The target is a CYTH domain-containing protein from the bacterial candidate phyla, and its sequence may represent a single domain: MKFDQKIEKKSSEDNKVEEILKTLSVEGKDVNFDLEGKKYSFKYEYADTGEPGGGVDIYELLINKESVNESDERFIEVKKLFEKVYYIRARFEAP

The starting binder is a helical miniprotein of 82 residues: SLNEISDEEYQEALDAVDKIADKLGVSDKDRELIHKGLLKLKDTMPAEFFRQLAARIKYYAKGGDPEFQKRQLSKLKKAAEQ

Predicted starting complex, target first:
Amino acid sequence: MKFDQKIEKKSSEDNKVEEILKTLSVEGKDVNFDLEGKKYSFKYEYADTGEPGGGVDIYELLINKESVNESDERFIEVKKLFEKVYYIRARFEAP
Amino acid sequence: SLNEISDEEYQEALDAVDKIADKLGVSDKDRELIHKGLLKLKDTMPAEFFRQLAARIKYYAKGGDPEFQKRQLSKLKKAAEQ
């Protein structure tokens, strides 16, 4: 019997995270990056809330300079993507 | 279910909102908007994300910098105005 290993395929989210990292700019609380031809701008905050996935928050999200409400699917997606970016970088407050 | 916010979960979030609002001396008019915002987000967010929001509100209800406490309430007020 042959044990074939499926080649692990990068998720759509992993591809987006890689794209974000190419243009990511973090200055203090201010985050900017490009993704799929759009310009993203927001502020972030971290707090150890104890809820899985709840440590990172974003606020004041602009996509191509348009404000995006927290109930919008796009806001939720950006929050998820930035949480992944946050953990990859380990630190955002560079000297 | 885990895909829905129970009445108890919602009430806990609301109590935390009120604790922050009491500490900050929020007006009755602003408190009404903040309550509407919390309900709107409960009704429009996936439950997972509402729990993350609620956990952050509860975190700041226990103490912390008033700037961060105000930010939590401002997000809710803004949601009601949208």

The site on the target includes Glu45, Asp57 and Tyr59 on strands, a glycine-rich loop from Ala47 to Gly55, a second loop bearing Asn69, Glu70 and Ser71, and Ile76 and Lys79 on a helix. The binder meets it mainly with helices 3 and 4. All structures here are predicted, and every binding outcome is computed from them, not measured. Each design is made from, and compared with, the best so far, called the working design.

The first design combines p.Phe49Tyr in helix 3 with p.Phe68Leu and p.Arg71His in helix 4. Binder Phe49 rests against target Ile76 and Lys80, Phe68 grazes target Glu45, and Arg71 forms a salt bridge to that glutamate and a hydrogen bond to target Tyr59. Relative to the starting binder, this design is predicted to bind worse. It yields no reliable pose. Losing the arginine's charge is a plausible cause, but the three effects cannot be separated.

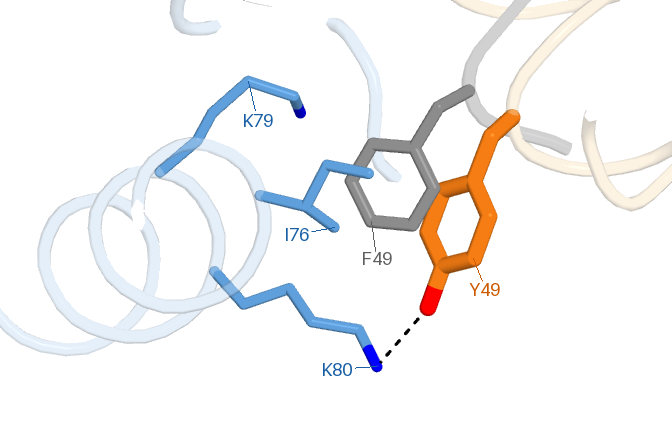
The p.Phe49Tyr change, with the old side chain in gray, the new one in orange, and target Ile76, Lys79 and Lys80 in blue. These views use one predicted model apiece and draw its polar contacts as dashes; a bond that most other predictions lack is treated as absent in the text.

The next design makes p.Phe49Tyr alone, adding a hydroxyl to the ring beside target Ile76 and Lys80. The change has a roughly neutral influence on predicted binding and is not kept. Tyrosine retains the contact with target Ile76, though not Lys80, so the preceding decline probably owes more to binder position 68 or 71.

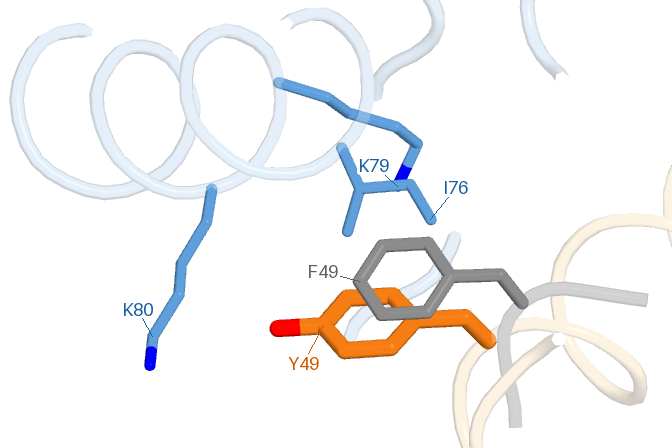
The p.Phe49Tyr change beside target Ile76, Lys79 and Lys80.

Now consider p.Arg51His, p.Ala55Tyr and p.Ala79Asn. In binder helix 3, Arg51 brushes target Glu51 and Ala55 sits against it; in helix 4, Ala79 just reaches target Asn69. Binding is expected to fall sharply. No dependable complex emerges. Tyrosine may be too bulky for the alanine's place, and histidine gives up most of a positive charge near an acidic loop.

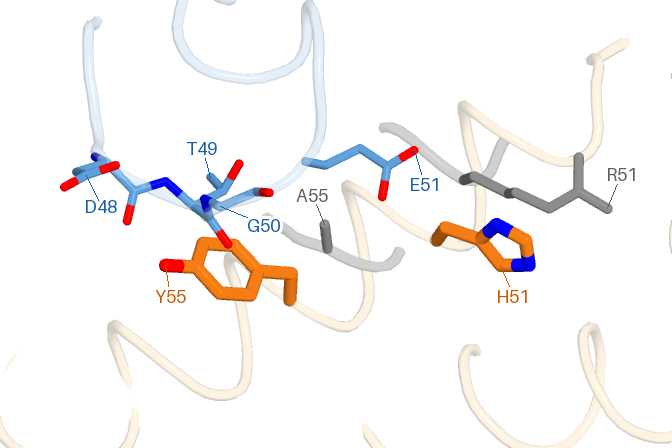
Changes p.Ala55Tyr and p.Arg51His, laid onto the earlier pose, with target Asp48, Thr49, Gly50 and Glu51.

Another design pairs p.Phe49Glu, replacing the ring on target Ile76 and Lys80, with p.Gln72Met, at a helix 4 residue that lightly touches target Glu45. For this variant, predicted binding deteriorates greatly. Its placement is uncertain, but a carboxylate, which is costly to strip of water, is probably a poor neighbor for isoleucine.

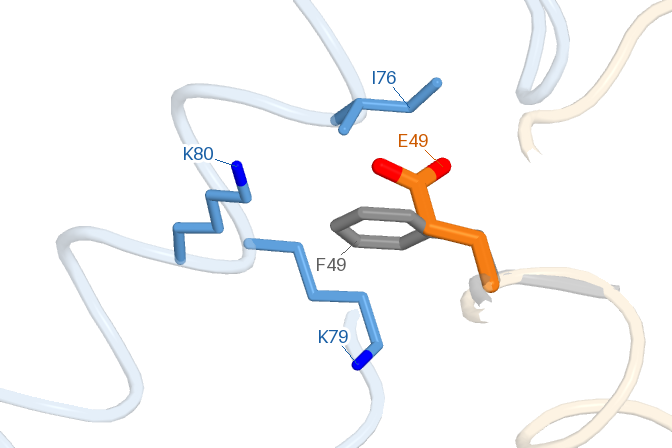
The p.Phe49Glu change, laid onto the earlier pose, with target Ile76, Lys79 and Lys80.

The same p.Phe49Glu now accompanies p.Gln52Thr and p.Phe68Val. Binder Gln52, in helix 3, lies along target Gly53 and Gly54 and hydrogen-bonds to target Lys79, while binder Phe68 skims target Glu45. Together the changes make the modelled interaction weaker. There is no trustworthy pose to inspect, although the new charge and threonine's shorter reach could both contribute.

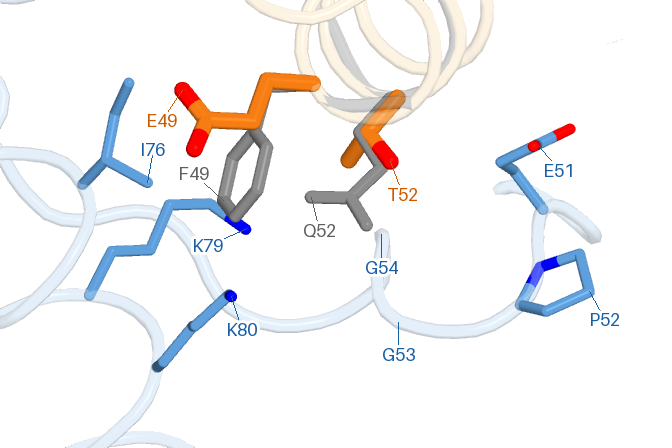
Changes p.Gln52Thr and p.Phe49Glu, laid onto the earlier pose, with target Gly53, Gly54, Ile76 and Lys79.

The single change p.Phe68Arg replaces the ring that only grazes target Glu45. This variant is predicted to bind better and becomes the working design. Binder Arg68 presses against that glutamate and forms a salt bridge with it, suggesting that a long cation suits this acidic spot better than a nonpolar ring. Elsewhere, binder Leu41 gains contact with target Glu70, and binder Tyr60 loses its packing against target Glu45 but keeps its hydrogen bond.

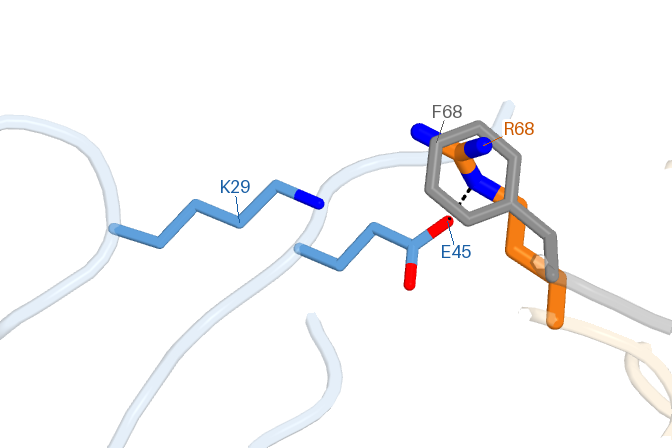
The p.Phe68Arg change beside target Lys29 and Glu45.

On this background, p.Phe49Thr puts a small polar residue in place of the ring against target Ile76 and Lys80. The change is predicted to disfavor binding. Threonine still touches target Ile76 but no longer Lys80, and binder Leu41 loses target Glu70 and Ser71. With less nonpolar surface, this edge of the binder may sit less snugly.

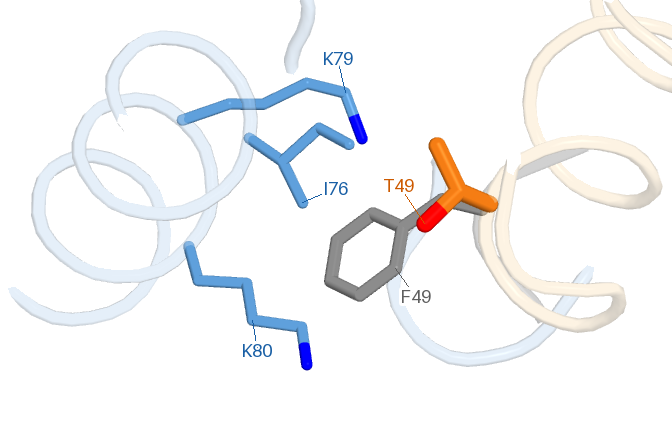
The p.Phe49Thr change beside target Ile76, Lys79 and Lys80.

Next come p.Arg56Asn and p.Ala79Ser. From helix 3, binder Arg56 contacts target Thr49, forms a salt bridge with target Asp57 and hydrogen-bonds to the backbone of target Gly54 and Gly55. Binder Ala79 scarcely meets target Asn69. Binding is expected to fall steeply. No pose is reliable, but the arginine is the likelier loss, since short, neutral asparagine could hardly span both strand and loop.

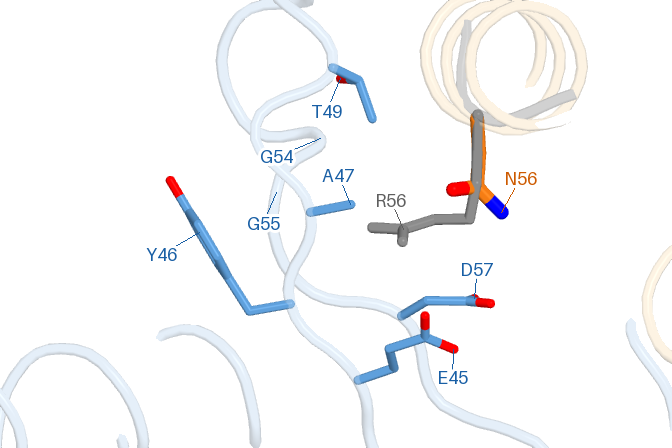
The p.Arg56Asn change, laid onto the earlier pose, with target Thr49, Gly54, Gly55 and Asp57.

The change p.Arg51Glu reverses the charge of a binder residue that only brushes target Glu51. For this variant, predicted binding deteriorates greatly. The new glutamate makes no lasting contact, and binder Gln52 loses its packing against target Gly53. These small shifts hardly explain so large an effect; repulsion from the acidic loop, which needs no direct contact, may do so.

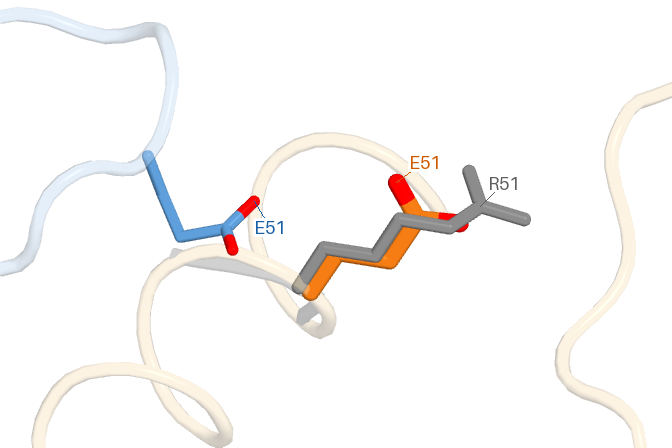
The binder's p.Arg51Glu change beside the target's Glu51.

Two neighbors in helix 3 change together in p.Tyr59Phe and p.Tyr60Trp. Binder Tyr59 covers target Ala47, Asp48 and Thr49, and binder Tyr60 hydrogen-bonds to target Glu45. The pair makes the computed interaction much weaker, and the binder cannot be placed with confidence. Both hydroxyls are gone and one ring is larger, any of which might disturb the fit.

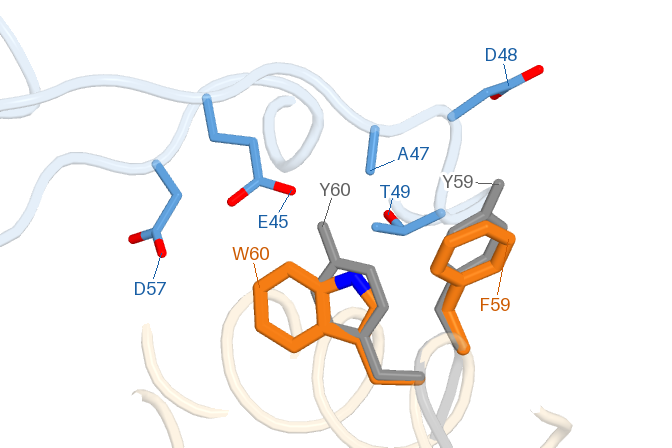
Changes p.Tyr59Phe and p.Tyr60Trp, laid onto the earlier pose, with target Glu45, Ala47, Asp48 and Thr49.

With p.Ala79Leu, a larger side chain replaces the methyl group that just reaches target Asn69. Relative to the working design, this variant is predicted to bind worse. Leucine merely grazes target Ser71. Binder Met45 gains contact with that serine, but binder Leu41 loses target Glu70 and Ser71, and binder Phe49 loses target Lys80. The added bulk seems to shift the interface for little return.

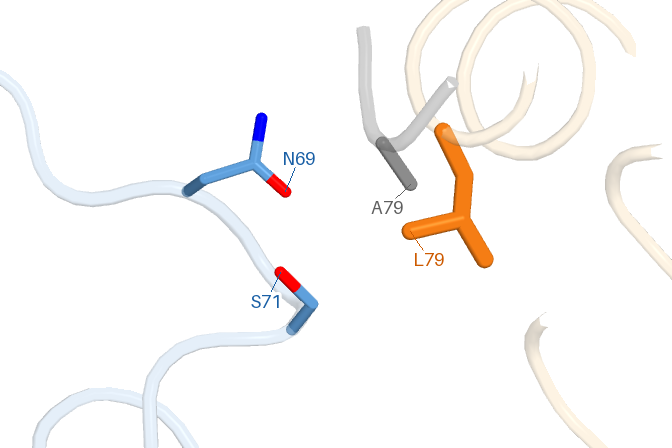
The p.Ala79Leu change beside target Asn69 and Ser71.

The changes p.Met45Arg and p.Gln72Lys add two positive charges. Binder Met45, in the loop before helix 3, lies against target Glu70 and Ile76, while binder Gln72 now lightly touches target Asp57. The pair is predicted to disfavor binding strongly, and no convincing pose results. Positive charge evidently does not help everywhere on an acidic site; at binder position 45 it may spoil a nonpolar contact.

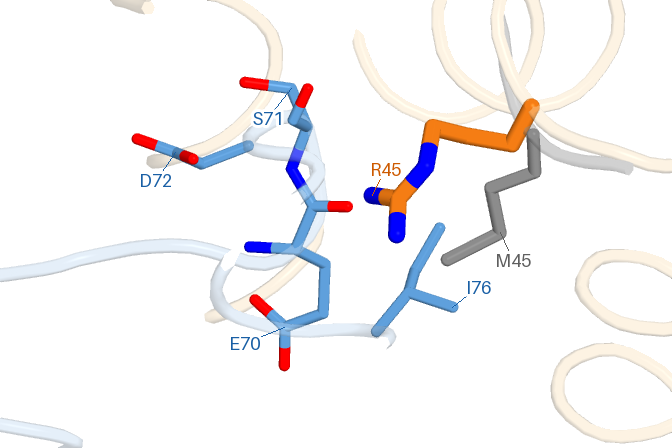
The p.Met45Arg change, laid onto the earlier pose, with target Glu70, Ser71, Asp72 and Ile76.

A further design carries p.Arg51Ile, p.Arg56Gln and p.Gln82Asp. Binder Arg51 borders target Glu51, Arg56 links target Asp57 to the glycine-rich loop, and the terminal Gln82 hydrogen-bonds to target Asn69 and Ser71. Binding is expected to fall a long way. The new contacts cannot be trusted, but removing two cations and adding an anion plausibly erodes attraction to the target's carboxylates.

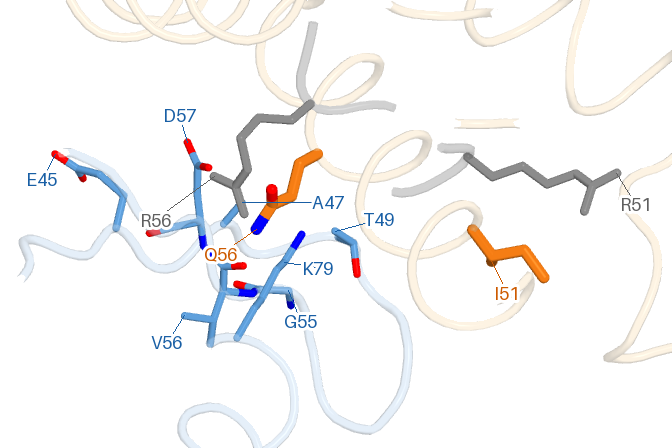
Changes p.Arg56Gln and p.Arg51Ile with target Glu45, Thr49, Gly55 and Asp57.

Now p.Phe49Tyr returns alongside p.Lys75Arg and p.Gln82Leu. Binder Lys75, in helix 4, forms salt bridges with target Asp57 and Glu70. Binder Phe49 meets target Ile76 and Lys80, and binder Gln82 bonds to target Asn69 and Ser71. Predicted binding improves, and all three changes enter the working design. Binder Arg75 keeps both bridges, Tyr49 rests on target Ile76, and Leu82 on target Asn69. Binder Gln52 switches its backbone hydrogen bond from target Gly53 to Pro52, and binder Arg71 loses its bond to target Tyr59. Arginine's broad charged group may span two carboxylates better than lysine's, but its effect is not isolated.

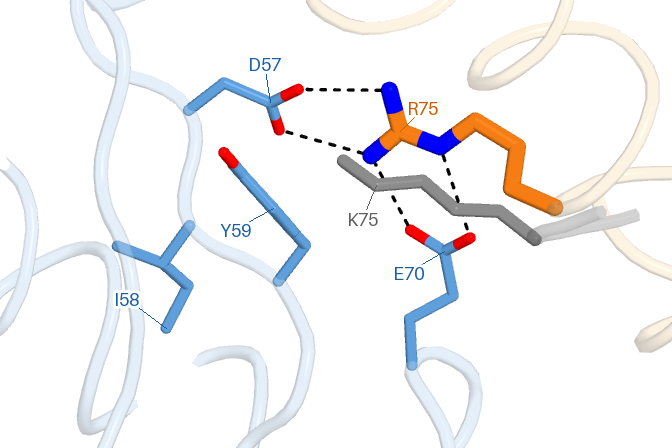
The p.Lys75Arg change beside target Asp57, Ile58, Tyr59 and Glu70.

The following design contains p.Glu32Lys, p.Thr44His and p.Gln52Tyr. In binder helix 2, Glu32 has no consistent target partner and Thr44 skims target Ser71. Binder Gln52 lies over target Gly53 and Gly54 and hydrogen-bonds to target Pro52 and Lys79. The changes make the modelled interaction much weaker. Binder positions 32 and 44 remain peripheral, while Tyr52 keeps the glycine contacts but loses both hydrogen bonds, a likely source of the decline. Binder Arg56 also loses target Thr49.

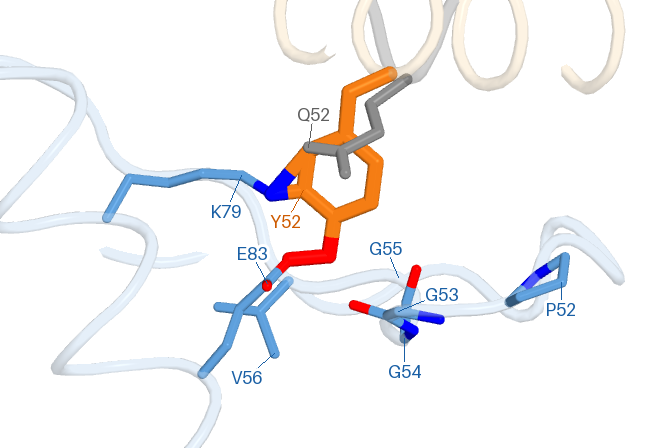
The p.Gln52Tyr change beside target Pro52, Gly53, Gly54, Lys79 and Glu83.

A related design makes only p.Thr44His and p.Gln52Tyr, replacing the same threonine near target Ser71 and glutamine on the glycine-rich loop. It is predicted to bind far worse than the working design, so the decline does not require p.Glu32Lys. Binder His44 still skims the serine, Tyr52 touches only target Gly53, and Arg56 again loses target Thr49. Tyrosine probably cannot reproduce the bonding of glutamine's amide, although histidine may share the blame.

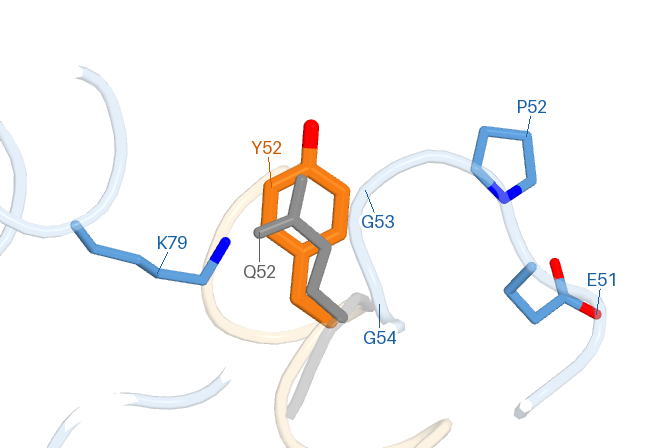
The p.Gln52Tyr change beside target Glu51, Pro52, Gly53, Gly54 and Lys79.

The change p.Arg75Tyr replaces the binder arginine that bridges target Asp57 and Glu70. It is predicted to disfavor binding strongly. No settled pose is found, but a neutral ring can form neither salt bridge, which suggests that these two carboxylates need a cation between them.

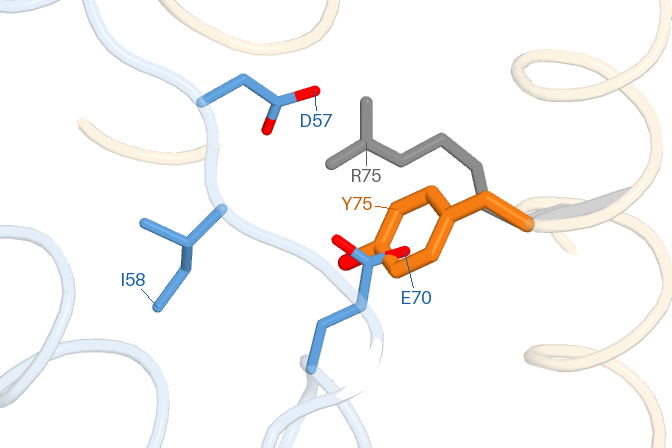
The p.Arg75Tyr change, laid onto the earlier pose, with target Asp57, Ile58 and Glu70.

Another design combines p.Met45Leu and p.Tyr49Pro. Binder Met45 now lies against target Glu70, and binder Tyr49 against target Ile76. Binding is expected to rise, and both changes are kept. Binder Leu45 contacts target Ser71, Pro49 retains target Ile76, and Gln52 regains its hydrogen bond to the backbone of target Gly53. Proline is often tolerated near the start of a helix and may stiffen this corner while supplying nonpolar surface, but neither change is tested alone.

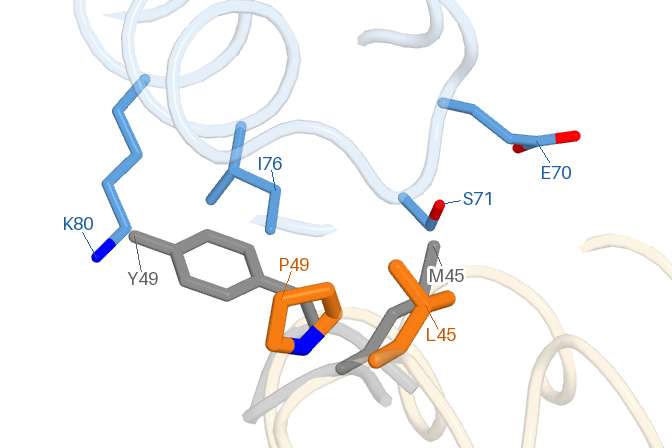
Changes p.Met45Leu and p.Tyr49Pro beside target Glu70, Ser71, Ile76 and Lys80.

This last design is the best overall. It carries p.Met45Leu, p.Phe49Pro, p.Phe68Arg, p.Lys75Arg and p.Gln82Leu, has a confidently modelled interface, and is predicted to bind far better than the starting binder. Its sequence is: SLNEISDEEYQEALDAVDKIADKLGVSDKDRELIHKGLLKLKDTLPAEPFRQLAARIKYYAKGGDPERQKRQLSRLKKAAEL

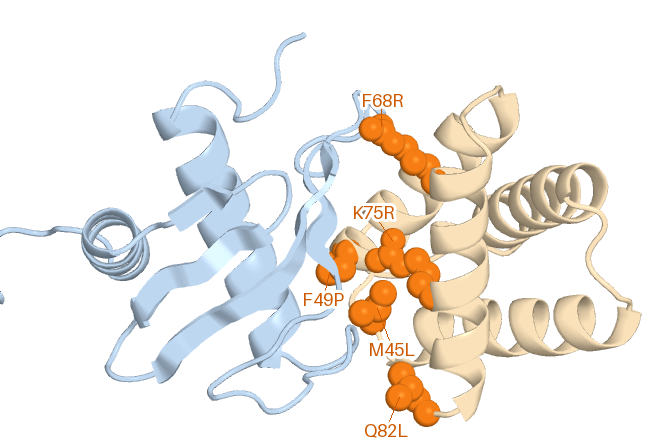
The final complex, with the target in pale blue, the binder in pale orange, and side chains that differ from the start as orange spheres.

Against this target, the predictions favor long, positively charged side chains aimed at particular carboxylates. Binder Arg56 pairs with target Glu45 and Asp57, Arg71 with target Glu45, and Arg75 with target Asp57 and Glu70. Binder Arg68, the only change predicted to help on its own, also lies against target Glu45, though without its salt bridge in the final model. Along the target's glycine-rich loop, the favored binder keeps positive Arg51, hydrogen-bonding Gln52, small Ala55 and aromatic Tyr59, with Tyr60 bonding to target Glu45. Nonpolar residues complete the interface: binder Pro46 and Pro49 on target Ile76, and binder Leu41, Leu45 and Leu82 along target Asn69 to Ser71.

Single changes in the binder argue against glutamate at 51, tyrosine at 75, threonine at 49 and leucine at 79. With less certainty, combined changes argue against charge at 45 or 49, bulk at 55, and replacing Gln52, Arg56, Arg71 or the tyrosine pair at 59 and 60.